Biochemist: The target is a bacterial YgiT-type zinc finger protein, with the sequence MTCFECGGEIIRKTTSFIMYDTDHKPVLFEDVEAGECTQCGEKYLDGHTVEKIEKILEGGASGSTREIKVPVISLAA

The starting antibody Fv, numbered sequentially along each chain, is VH: EVQLVESGGGLVQPGGSLRLSCAASGFTFDEYFMNWVRQAPGKGLEWVGFIRPEIKFDTTEYSTSVKGRFTISRDNSKNTLYLQMNSLRAEDTAVYYCARGLQIPAIRFWGQGTLVTVSS VL: DIQMTQSPSSLSASVGDRVTITCRASSSGIYLHWYQQKPGKAPKLLIYDTSILKSGVPSRFSGSGSGTDYTLTISSLQPEDFATYYCQQYGYSLVTFGQGTKLEIK

Backbone model:
């Protein structure tokens, strides 16, 4: 498989990443099977995975998830 | 609910200019690829171009039929996609759709379209 | 640019028929999707990446193919399936649609 952005090799791996919902709150997605370009890091999701993620970010089955506490460190100054 | 609403279509003379807008709601606009796709009356679909997510610096790609004449931009603070069309020709007459993809170019969400007519 | 050619350009069929629509790309190494469009409506996605049905699409729709040759099959045509069908490729930051196949009631 070849990356459409840079022409690099895409490998299948389990990954995690953060996206933001419609309230701009972060959502961590874990245990995601995806392709990832070894050259540029672009991620390639299956169509069904994209549908699930979009539903969640747009107000799907929220509120039954586990939450973690993350320190917020400002570098302003 | 995801909504995409195009506006700004109308009648314009050859050589003229027109700017289309697409108001987006129900999703985090700056995280998505946004496309313009057009369809001439009675004809097939033609991709016009797309603009990449903000993390990819809003870079654009265009079909050869419009490159140099059309410019895609987005205002992420207003959740609005734009298509600036210059040097319009009769063959640019079409319904113009705004369309969203998370992973380009599988387009799951389409607007209703806005009609552009280029005629004397 | 990559050119996409659909066959046939139009066809007439009856409810219950098996219908096959083909799409040929001018080069290989592409991602291919299928769309359905009814008159006066925006297109809707049917099939991702050759053969993966979008959620909610009836199982009578199927896709197959590789390289430059791809097919969309409707195993038992229903009245709501009369529409125009488009293939769409993506490769190297370019997007191309086939010219469409109009499926009409006989």
């Amino acid at each position: 498989m070849t990356c459409f952005e840079c022409g690099g090799e895409i490998i299948r791996k389990t990954t995690s990443f953060i996206m933001y919902d419609t309230d701009h709150k972060p959502v961590l997605f874990e245990d995601v099977e995806a392709g990832e370009c070894t050259q540029c890091g672009e991620k390639y999701l299956d169509g069904h995975t994209v549908e699930k993620i979009e539903k969640i970010l747009e107000g799907g089955a929220s509120g039954s998830t586990r939450e973690i506490k993350v320190p917020v460190i400002s570098l302003a100054a | 609910e995801v909504q995409l609403v195009e506006s700004g279509g109308g009648l314009v003379q050859p050589g003229g200019s027109l700017r289309l807008s697409c108001a987006a709601s129900g999703f985090t606009f700056d995280e998505y690829f946004m496309n313009w796709v057009r369809q001439a009356p009675g004809k097939g679909l033609e991709w016009v171009g797309f603009i990449r997510p903000e993390i990819k610096f809003d870079t654009t790609e265009y079909s050869t039929s419009v490159k140099g004449r059309f410019t895609i931009s987005r205002d992420n603070s207003k959740n609005t996609l734009y298509l600036q069309m210059n040097s319009l020709r009769a063959e640019d007459t079409a319904v113009y759709y705004c369309a969203r993809g998370l992973q380009i170019p599988a387009i799951r969400f389409w607007g209703q379209g806005t009609l552009v007519t280029v005629s004397s | 640019d990559i050119q996409m050619t659909q066959s046939p350009s139009s066809l007439s069929a009856s409810v219950g028929d098996r219908v096959t629509i083909t799409c040929r790309a001018s080069s290989s190494g592409i991602y291919l999707h299928w769309y359905q469009q009814k008159p006066g409506k925006a297109p809707k996605l049917l099939i991702y990446d050759t053969s993966i049905l979008k959620s909610g699409v009836p199982s009578r729709f199927s896709g197959s193919g590789s390289g430059t040759d791809y097919t969309l099959t409707i195993s038992s045509l229903q009245p709501e399936d009369f529409a125009t069908y488009y293939c769409q490729q993506y490769g190297y930051s370019l997007v191309t649609f086939g010219q469409g196949t109009k499926l009409e009631i006989k």

All structures and binding effects here are computed predictions, not laboratory measurements.

What does H:Gly26Leu/L:Ile52Tyr/L:Leu53Pro do, taking H: as the heavy chain, L: as the light and unprefixed residues as the target's?

Structural biologist: In CDR-H1, H:Gly26 grazes Thr22 and Glu58. In CDR-L2, L:Ile52 rests against His48, which L:Leu53 only brushes. Computed binding is about unchanged, so the parent sequence stays. H:Leu26 still grazes Thr22 and both new light-chain residues lose His48, but framework L:Tyr48 picks it up, perhaps compensating.

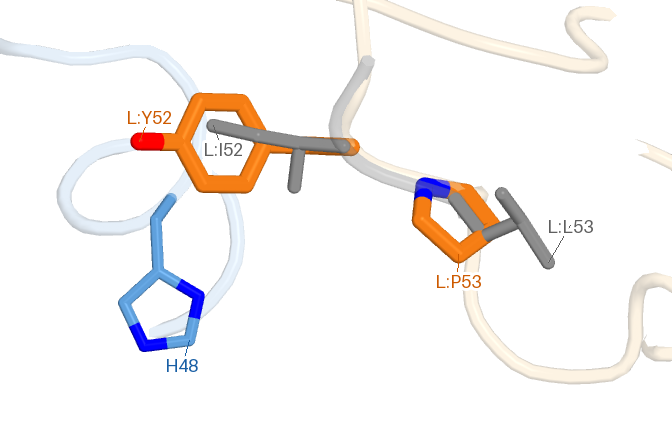
L:Ile52Tyr/L:Leu53Pro near His48, with the old binder laid onto the new pose, old side chains gray, new ones orange and target residues blue. Dashes in these pictures mark polar contacts in a single prediction; the description keeps to bonds found in a majority of the models.

Biochemist: And L:Ile52Asn/L:Leu53Ile/L:Tyr92Phe?

Structural biologist: This changes the same pair beside His48, plus L:Tyr92 in CDR-L3, which lightly touches Phe4. The set is predicted to be harmless, with no gain worth keeping. L:Asn52 skims His48, L:Ile53 has no stable contact, and L:Phe92 skims Cys3, Phe4, Cys6 and Gly7. Packing from that CDR-L2 pair seems dispensable.

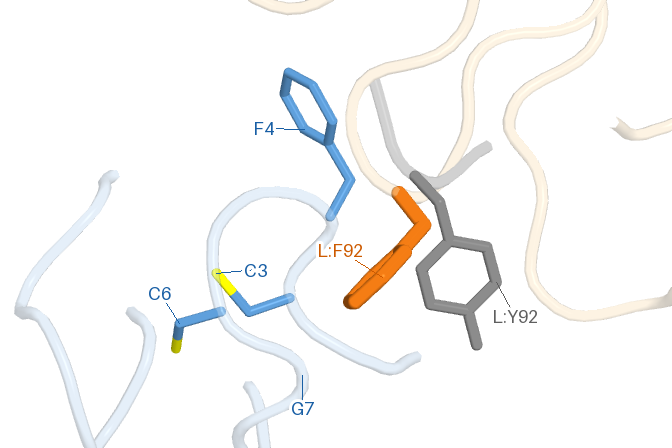
L:Tyr92Phe beside Cys3, Phe4, Cys6 and Gly7.

Biochemist: What about H:Leu102Arg/H:Ile104Trp in CDR-H3?

Structural biologist: H:Leu102 lies against helical Val50 and Glu54, while H:Ile104 has no lasting contact. The mutant is predicted to bind about as well and is not kept. H:Arg102 packs against Met19 instead, and H:Trp104 spreads over Phe4, Tyr44, Leu45 and Asp46. L:Tyr31 gains Phe4, but H:Tyr32 loses Glu54. New aromatic packing may offset lost helix contacts.

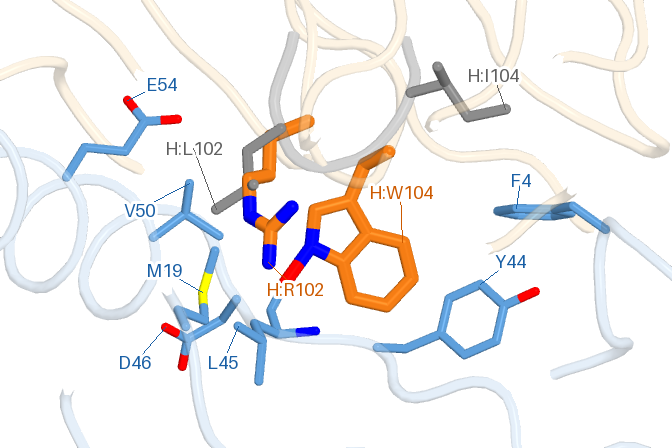
H:Leu102Arg/H:Ile104Trp with Phe4, Met19, Tyr44, Val50 and Glu54.

Biochemist: How does H:Gly26Ser/H:Lys56Arg/H:Arg108Pro fare?

Structural biologist: H:Gly26 is peripheral, but H:Lys56 in CDR-H2 forms salt bridges with Glu5 and Glu42, and H:Arg108 in CDR-H3 lies against Glu51 and pairs with Glu54. The mutant is predicted to bind far worse and is dropped. No reliable pose emerges. Proline removes a positive charge facing an acidic helix and constrains the backbone, making it a plausible but unisolated cause.

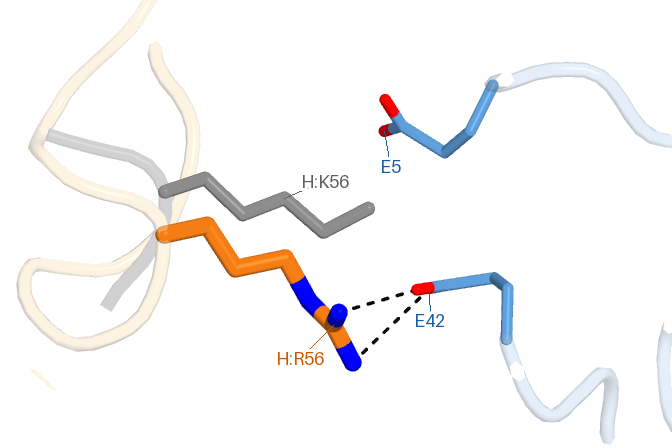
The site of H:Lys56Arg, with Glu5 and Glu42.

Biochemist: What happens with L:Lys54Asn alone?

Structural biologist: This CDR-L2 lysine only just reaches Glu51. Replacing it is predicted to impair binding, so the lysine stays. The mutant cannot be placed with confidence. So faint a contact hardly explains that, although longer-range attraction to the acidic helix may matter.

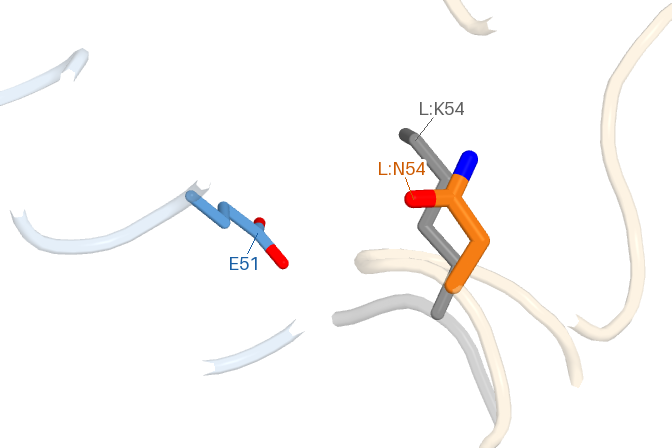
The site of L:Lys54Asn, with Glu51.

Biochemist: Next is H:Glu31Val/H:Arg100Met/L:Ser55Tyr. What do those residues touch?

Structural biologist: H:Glu31 in CDR-H1 packs against Met19 and Tyr20 and hydrogen-bonds to the Tyr20 backbone. H:Arg100 in CDR-H3 forms salt bridges with Glu54 and Glu58, and the L:Ser55 backbone in CDR-L2 bonds to Glu51. Computed binding goes down, and the mutant is set aside. Its pose is uncertain. Valine cannot make a side-chain hydrogen bond and methionine has no charge, so either could contribute, as could tyrosine's bulk.

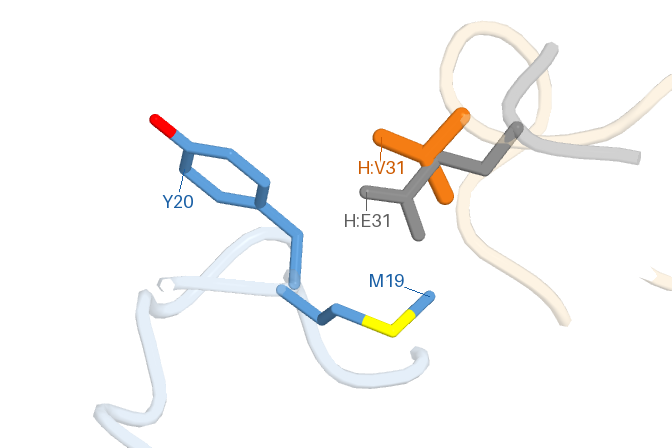
The site of H:Glu31Val, with Met19 and Tyr20.

Biochemist: And H:Phe33Tyr/H:Lys56Arg?

Structural biologist: H:Phe33 in CDR-H1 brushes Glu5, which H:Lys56 pairs with along with Glu42. Predicted binding holds level, and the parent sequence is retained. The new hydroxyl bonds to Glu5, H:Arg56 keeps only Glu42, and L:Tyr31 gains Phe4. This looks like an even trade, and suggests H:Arg56 alone does not explain the earlier large drop.

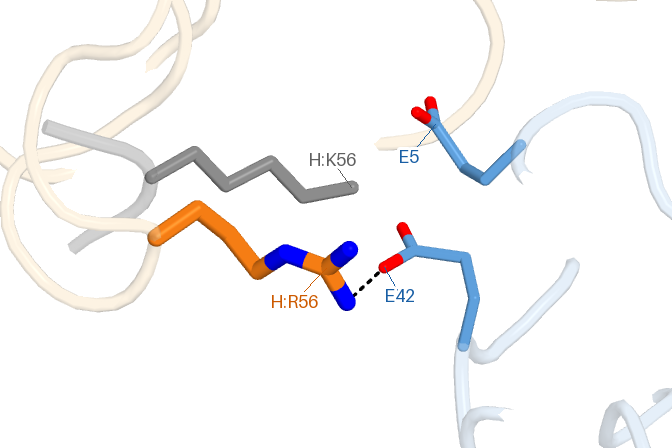
H:Lys56Arg with Glu5 and Glu42.

Biochemist: What does L:Tyr31Trp do in CDR-L1?

Structural biologist: The tyrosine makes only glancing contact with Met1, Thr2 and Ile10. The mutant is a better predicted binder and becomes the parent sequence. Tryptophan settles against Met1, Ile10 and Tyr44, its larger ring probably covering hydrophobic surface that tyrosine scarcely reaches. Elsewhere, H:Arg108 packs against Glu54, and L:Ser93 gains a backbone-to-backbone hydrogen bond with Phe4.

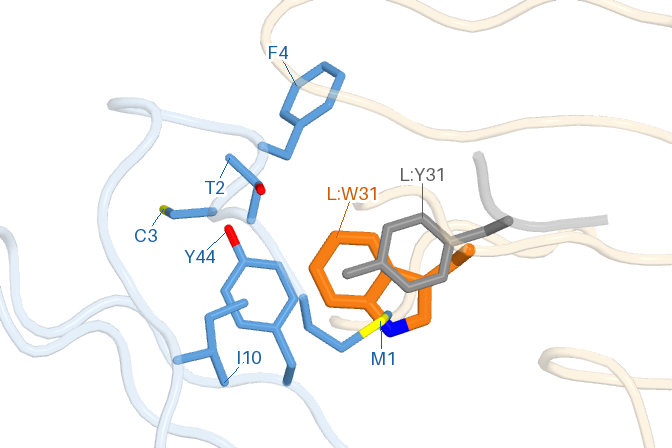
L:Tyr31Trp with Met1, Thr2, Phe4, Ile10 and Tyr44.

Biochemist: From there, what about H:Gln103Pro/H:Ile104Tyr/L:Tyr90Asn?

Structural biologist: In this parent sequence, H:Gln103 in CDR-H3 contacts Leu45, H:Ile104 contacts Leu45 and Val50, and L:Tyr90 in CDR-L3 rests on Phe4. The combination is predicted to be harmful and is not adopted. H:Pro103 has no persistent contact, H:Tyr104 lies against Tyr44, and L:Asn90 keeps Phe4. CDR-H1 loses contacts with Met19, Thr22 and Glu58. Proline may distort CDR-H3, but the three effects cannot be separated.

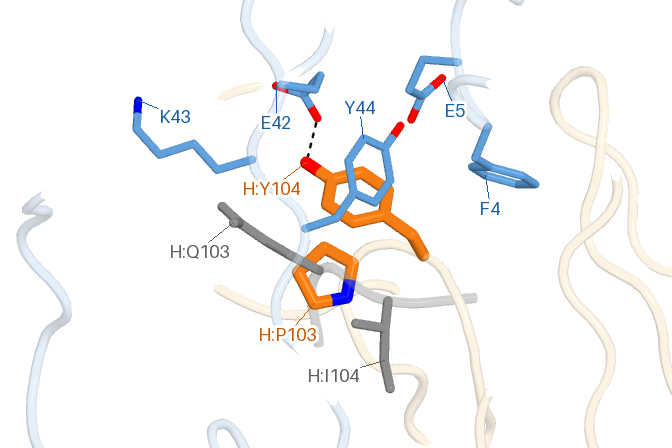
H:Gln103Pro/H:Ile104Tyr near Phe4, Glu5, Glu42 and Tyr44, with the old binder laid onto the new pose.

Biochemist: Does the side chain matter in L:Ser93Gly?

Structural biologist: This CDR-L3 serine bonds to Phe4 through its backbone. With glycine the antibody is predicted to bind worse, so serine stays. The hydrogen bond fades to a light touch, and H:Arg108 loses its packing against Glu54. Glycine has the same bonding groups, so its extra flexibility may be what loosens the loop.

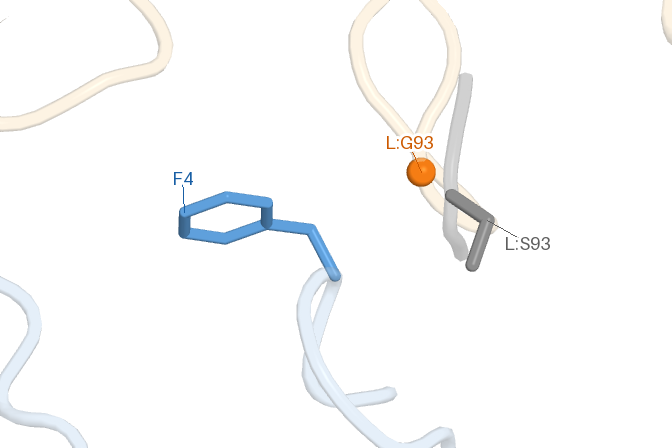
L:Ser93Gly beside Phe4.

Biochemist: How about H:Arg100His/H:Leu102Val?

Structural biologist: The arginine pairs with Glu54 and Glu58, and the leucine sits against Met19, Val50 and Glu54. Computed binding goes down sharply, and the mutant is discarded. No dependable arrangement is found. Histidine is shorter and mostly uncharged, and valine has less reach, so both may weaken the hold on the helix.

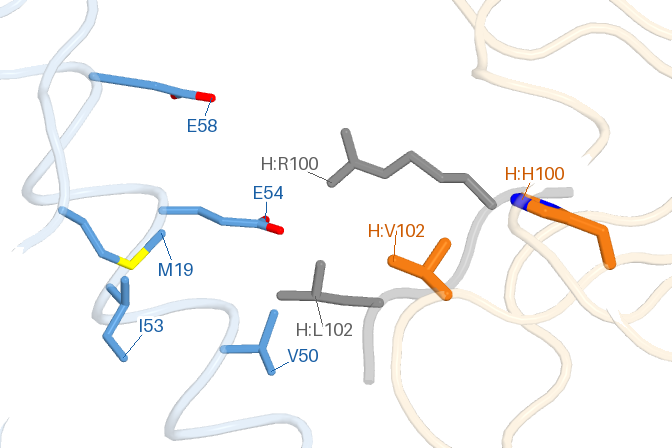
The sites of H:Arg100His/H:Leu102Val, with Met19, Val50, Ile53, Glu54 and Glu58.

Biochemist: And H:Pro105Asn?

Structural biologist: This CDR-H3 proline has no consistent target contact. Yet the mutant is a far poorer predicted binder, so proline stays. The complex cannot be modelled confidently, and contacts offer no explanation. The ring may hold the loop in a shape that presents its neighbours to the target.

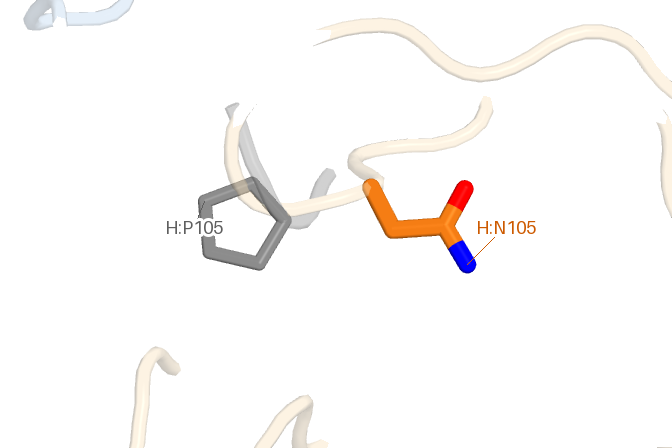
The site of H:Pro105Asn, with no target residue close enough to draw.

Biochemist: What comes of H:Ala106Pro/L:Ile30Ser/L:Val95Ile?

Structural biologist: H:Ala106 in CDR-H3 makes no regular contact, L:Ile30 in CDR-L1 brushes Met1, and L:Val95 in CDR-L3 packs against Phe4. Together the mutations are predicted to improve binding, and all enter the parent sequence. Their own contacts stay much the same. However, the H:Leu102 backbone now bonds to Glu54, and H:Gln103 and L:Tyr90 pack against Tyr44, while contacts with Thr22, His48 and Glu58 are lost elsewhere. A stiffer CDR-H3 or fuller packing at Phe4 could be responsible.

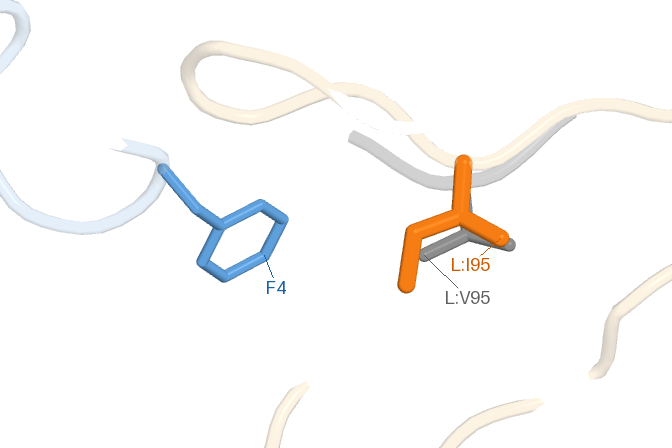
L:Val95Ile beside Phe4.

Biochemist: What about H:Phe27Asp/H:Arg52Tyr/L:Ser55Val?

Structural biologist: H:Phe27 in CDR-H1 grazes Thr22, H:Arg52 in CDR-H2 forms a salt bridge with Glu5, and L:Ser55 bonds to Glu51 through backbone and side chain. The set is predicted to be very harmful and is left behind. It yields no trustworthy pose. Removing a positive charge and a hydroxyl while adding a negative charge probably suits this acidic surface poorly.

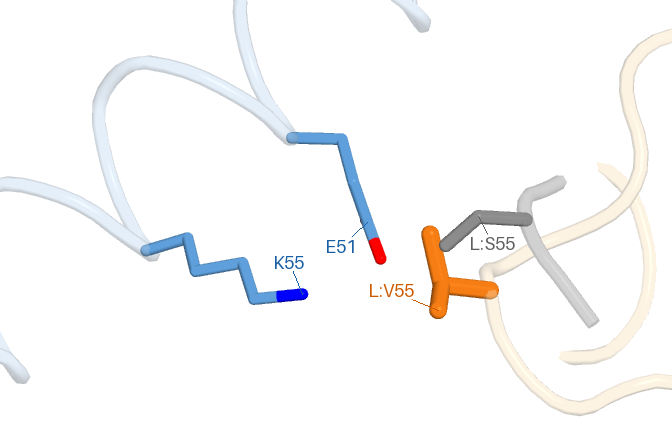
The site of L:Ser55Val, with Glu51 and Lys55.

Biochemist: And H:Tyr32Asp/L:Ser30Tyr/L:Tyr90Thr?

Structural biologist: H:Tyr32 in CDR-H1 leans on Glu54, L:Ser30 skims Met1, and L:Tyr90 covers Phe4 and Tyr44. This mutant is predicted to bind much worse, leaving the parent sequence unchanged. H:Asp32 loses contact, L:Tyr30 reaches Thr2, and L:Thr90 keeps only Phe4. Despite gains around Phe4 and Glu5, the heavy chain loses contacts with Met19, Val50 and Glu54. Repulsion from Glu54 and lost aromatic packing are both plausible reasons.

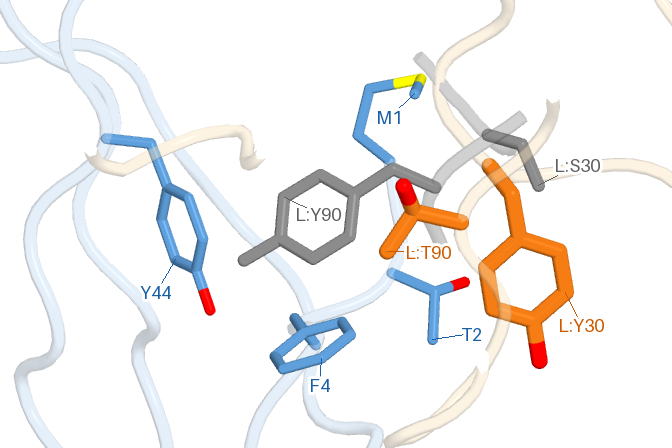
L:Ser30Tyr/L:Tyr90Thr with Met1, Thr2, Phe4 and Tyr44.

Biochemist: How does H:Glu31Gln/H:Ile104Tyr turn out?

Structural biologist: H:Glu31 still lies against Met19 and Tyr20, bonding to the Tyr20 backbone, and H:Ile104 now touches Phe4. Computed binding goes up, and both mutations join the parent sequence. Glutamine keeps those contacts without the negative charge. H:Tyr104 packs against Phe4, Glu5, Glu42 and Tyr44 and hydrogen-bonds to both glutamates. H:Thr28 trades its Tyr20 bond for His24 and H:Glu61 reaches Phe4, while H:Leu102 loses its Glu54 bond and L:Ile52 leaves His48. Tyrosine seems suited to this aromatic and acidic patch, but it also appears in an earlier, poorer predicted binder, so context matters and neither mutation earns sole credit.

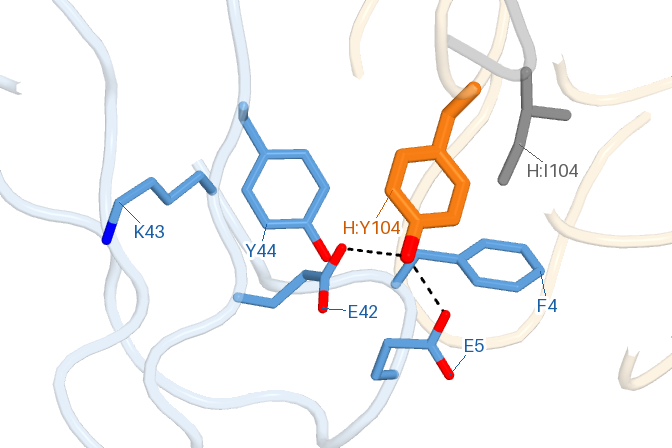
H:Ile104Tyr with Phe4, Glu5, Glu42, Lys43 and Tyr44.

Biochemist: What does H:Gly26Pro/H:Leu102Gly do?

Structural biologist: H:Gly26 grazes Thr22, while H:Leu102 nestles among Met19, Val50, Ile53 and Glu54. The pair is predicted to impair binding and is not kept. H:Pro26 still grazes Thr22, but H:Gly102 holds no contact. H:Tyr32 picks up Met19 and the light chain gains helix contacts, while H:Val2 loses Glu58 and H:Glu61 loses Phe4. Emptying the leucine's hydrophobic site is the likelier cause, though proline may contribute.

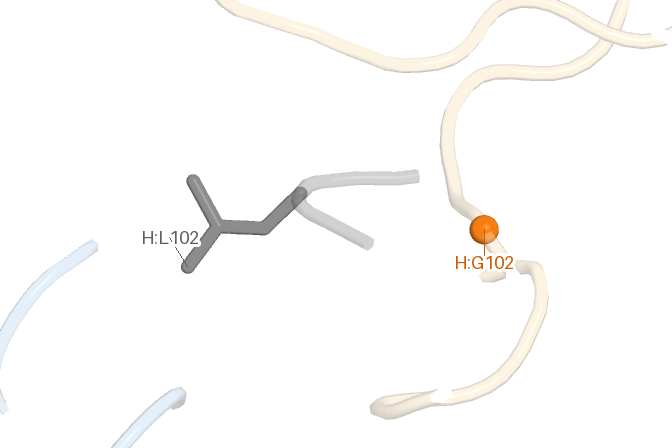
H:Leu102Gly, with the old binder laid onto the new pose and no target residue close enough to draw.

Biochemist: Which design is best overall?

Structural biologist: The one carrying H:Glu31Gln/H:Ile104Tyr/H:Ala106Pro/L:Ile30Ser/L:Tyr31Trp/L:Val95Ile. It is predicted to bind far better than the start, with a confidently modelled interface. Its sequence is VH: EVQLVESGGGLVQPGGSLRLSCAASGFTFDQYFMNWVRQAPGKGLEWVGFIRPEIKFDTTEYSTSVKGRFTISRDNSKNTLYLQMNSLRAEDTAVYYCARGLQYPPIRFWGQGTLVTVSS VL: DIQMTQSPSSLSASVGDRVTITCRASSSGSWLHWYQQKPGKAPKLLIYDTSILKSGVPSRFSGSGSGTDYTLTISSLQPEDFATYYCQQYGYSLITFGQGTKLEIK

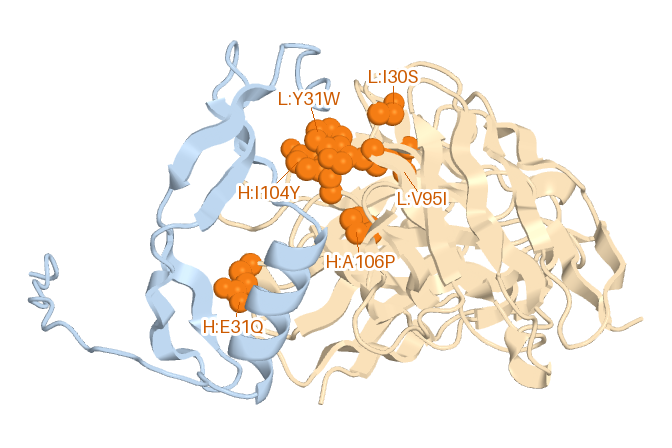
The whole final complex, with the target pale blue, the binder pale orange and side chains that differ from the start as orange spheres.

Biochemist: So what does this target want from a binder?

Structural biologist: The predictions favor positive charges facing its glutamates: H:Arg100 at Glu54 and Glu58, H:Arg108 at Glu54, H:Arg52 at Glu5 and H:Lys56 at Glu42, with L:Lys54 retained too. They favor large aromatics around Met1, Phe4 and Tyr44, namely L:Trp31, L:Tyr90 and H:Tyr104, with aliphatic L:Ile95 against Phe4. H:Leu102 supplies a side chain long enough to reach Met19 and the helix. Hydrogen bonds come from H:Gln31 to Tyr20, H:Gln103 to Leu45, L:Ser55 to Glu51 and the L:Ser93 backbone to Phe4.

They disfavor replacing H:Pro105 with asparagine or L:Ser93 with glycine, probably because loop shape matters. Removing those positive charges, adding aspartate in CDR-H1 and shrinking H:Leu102 or L:Tyr90 also look worth avoiding, though that evidence comes mostly from combined mutations.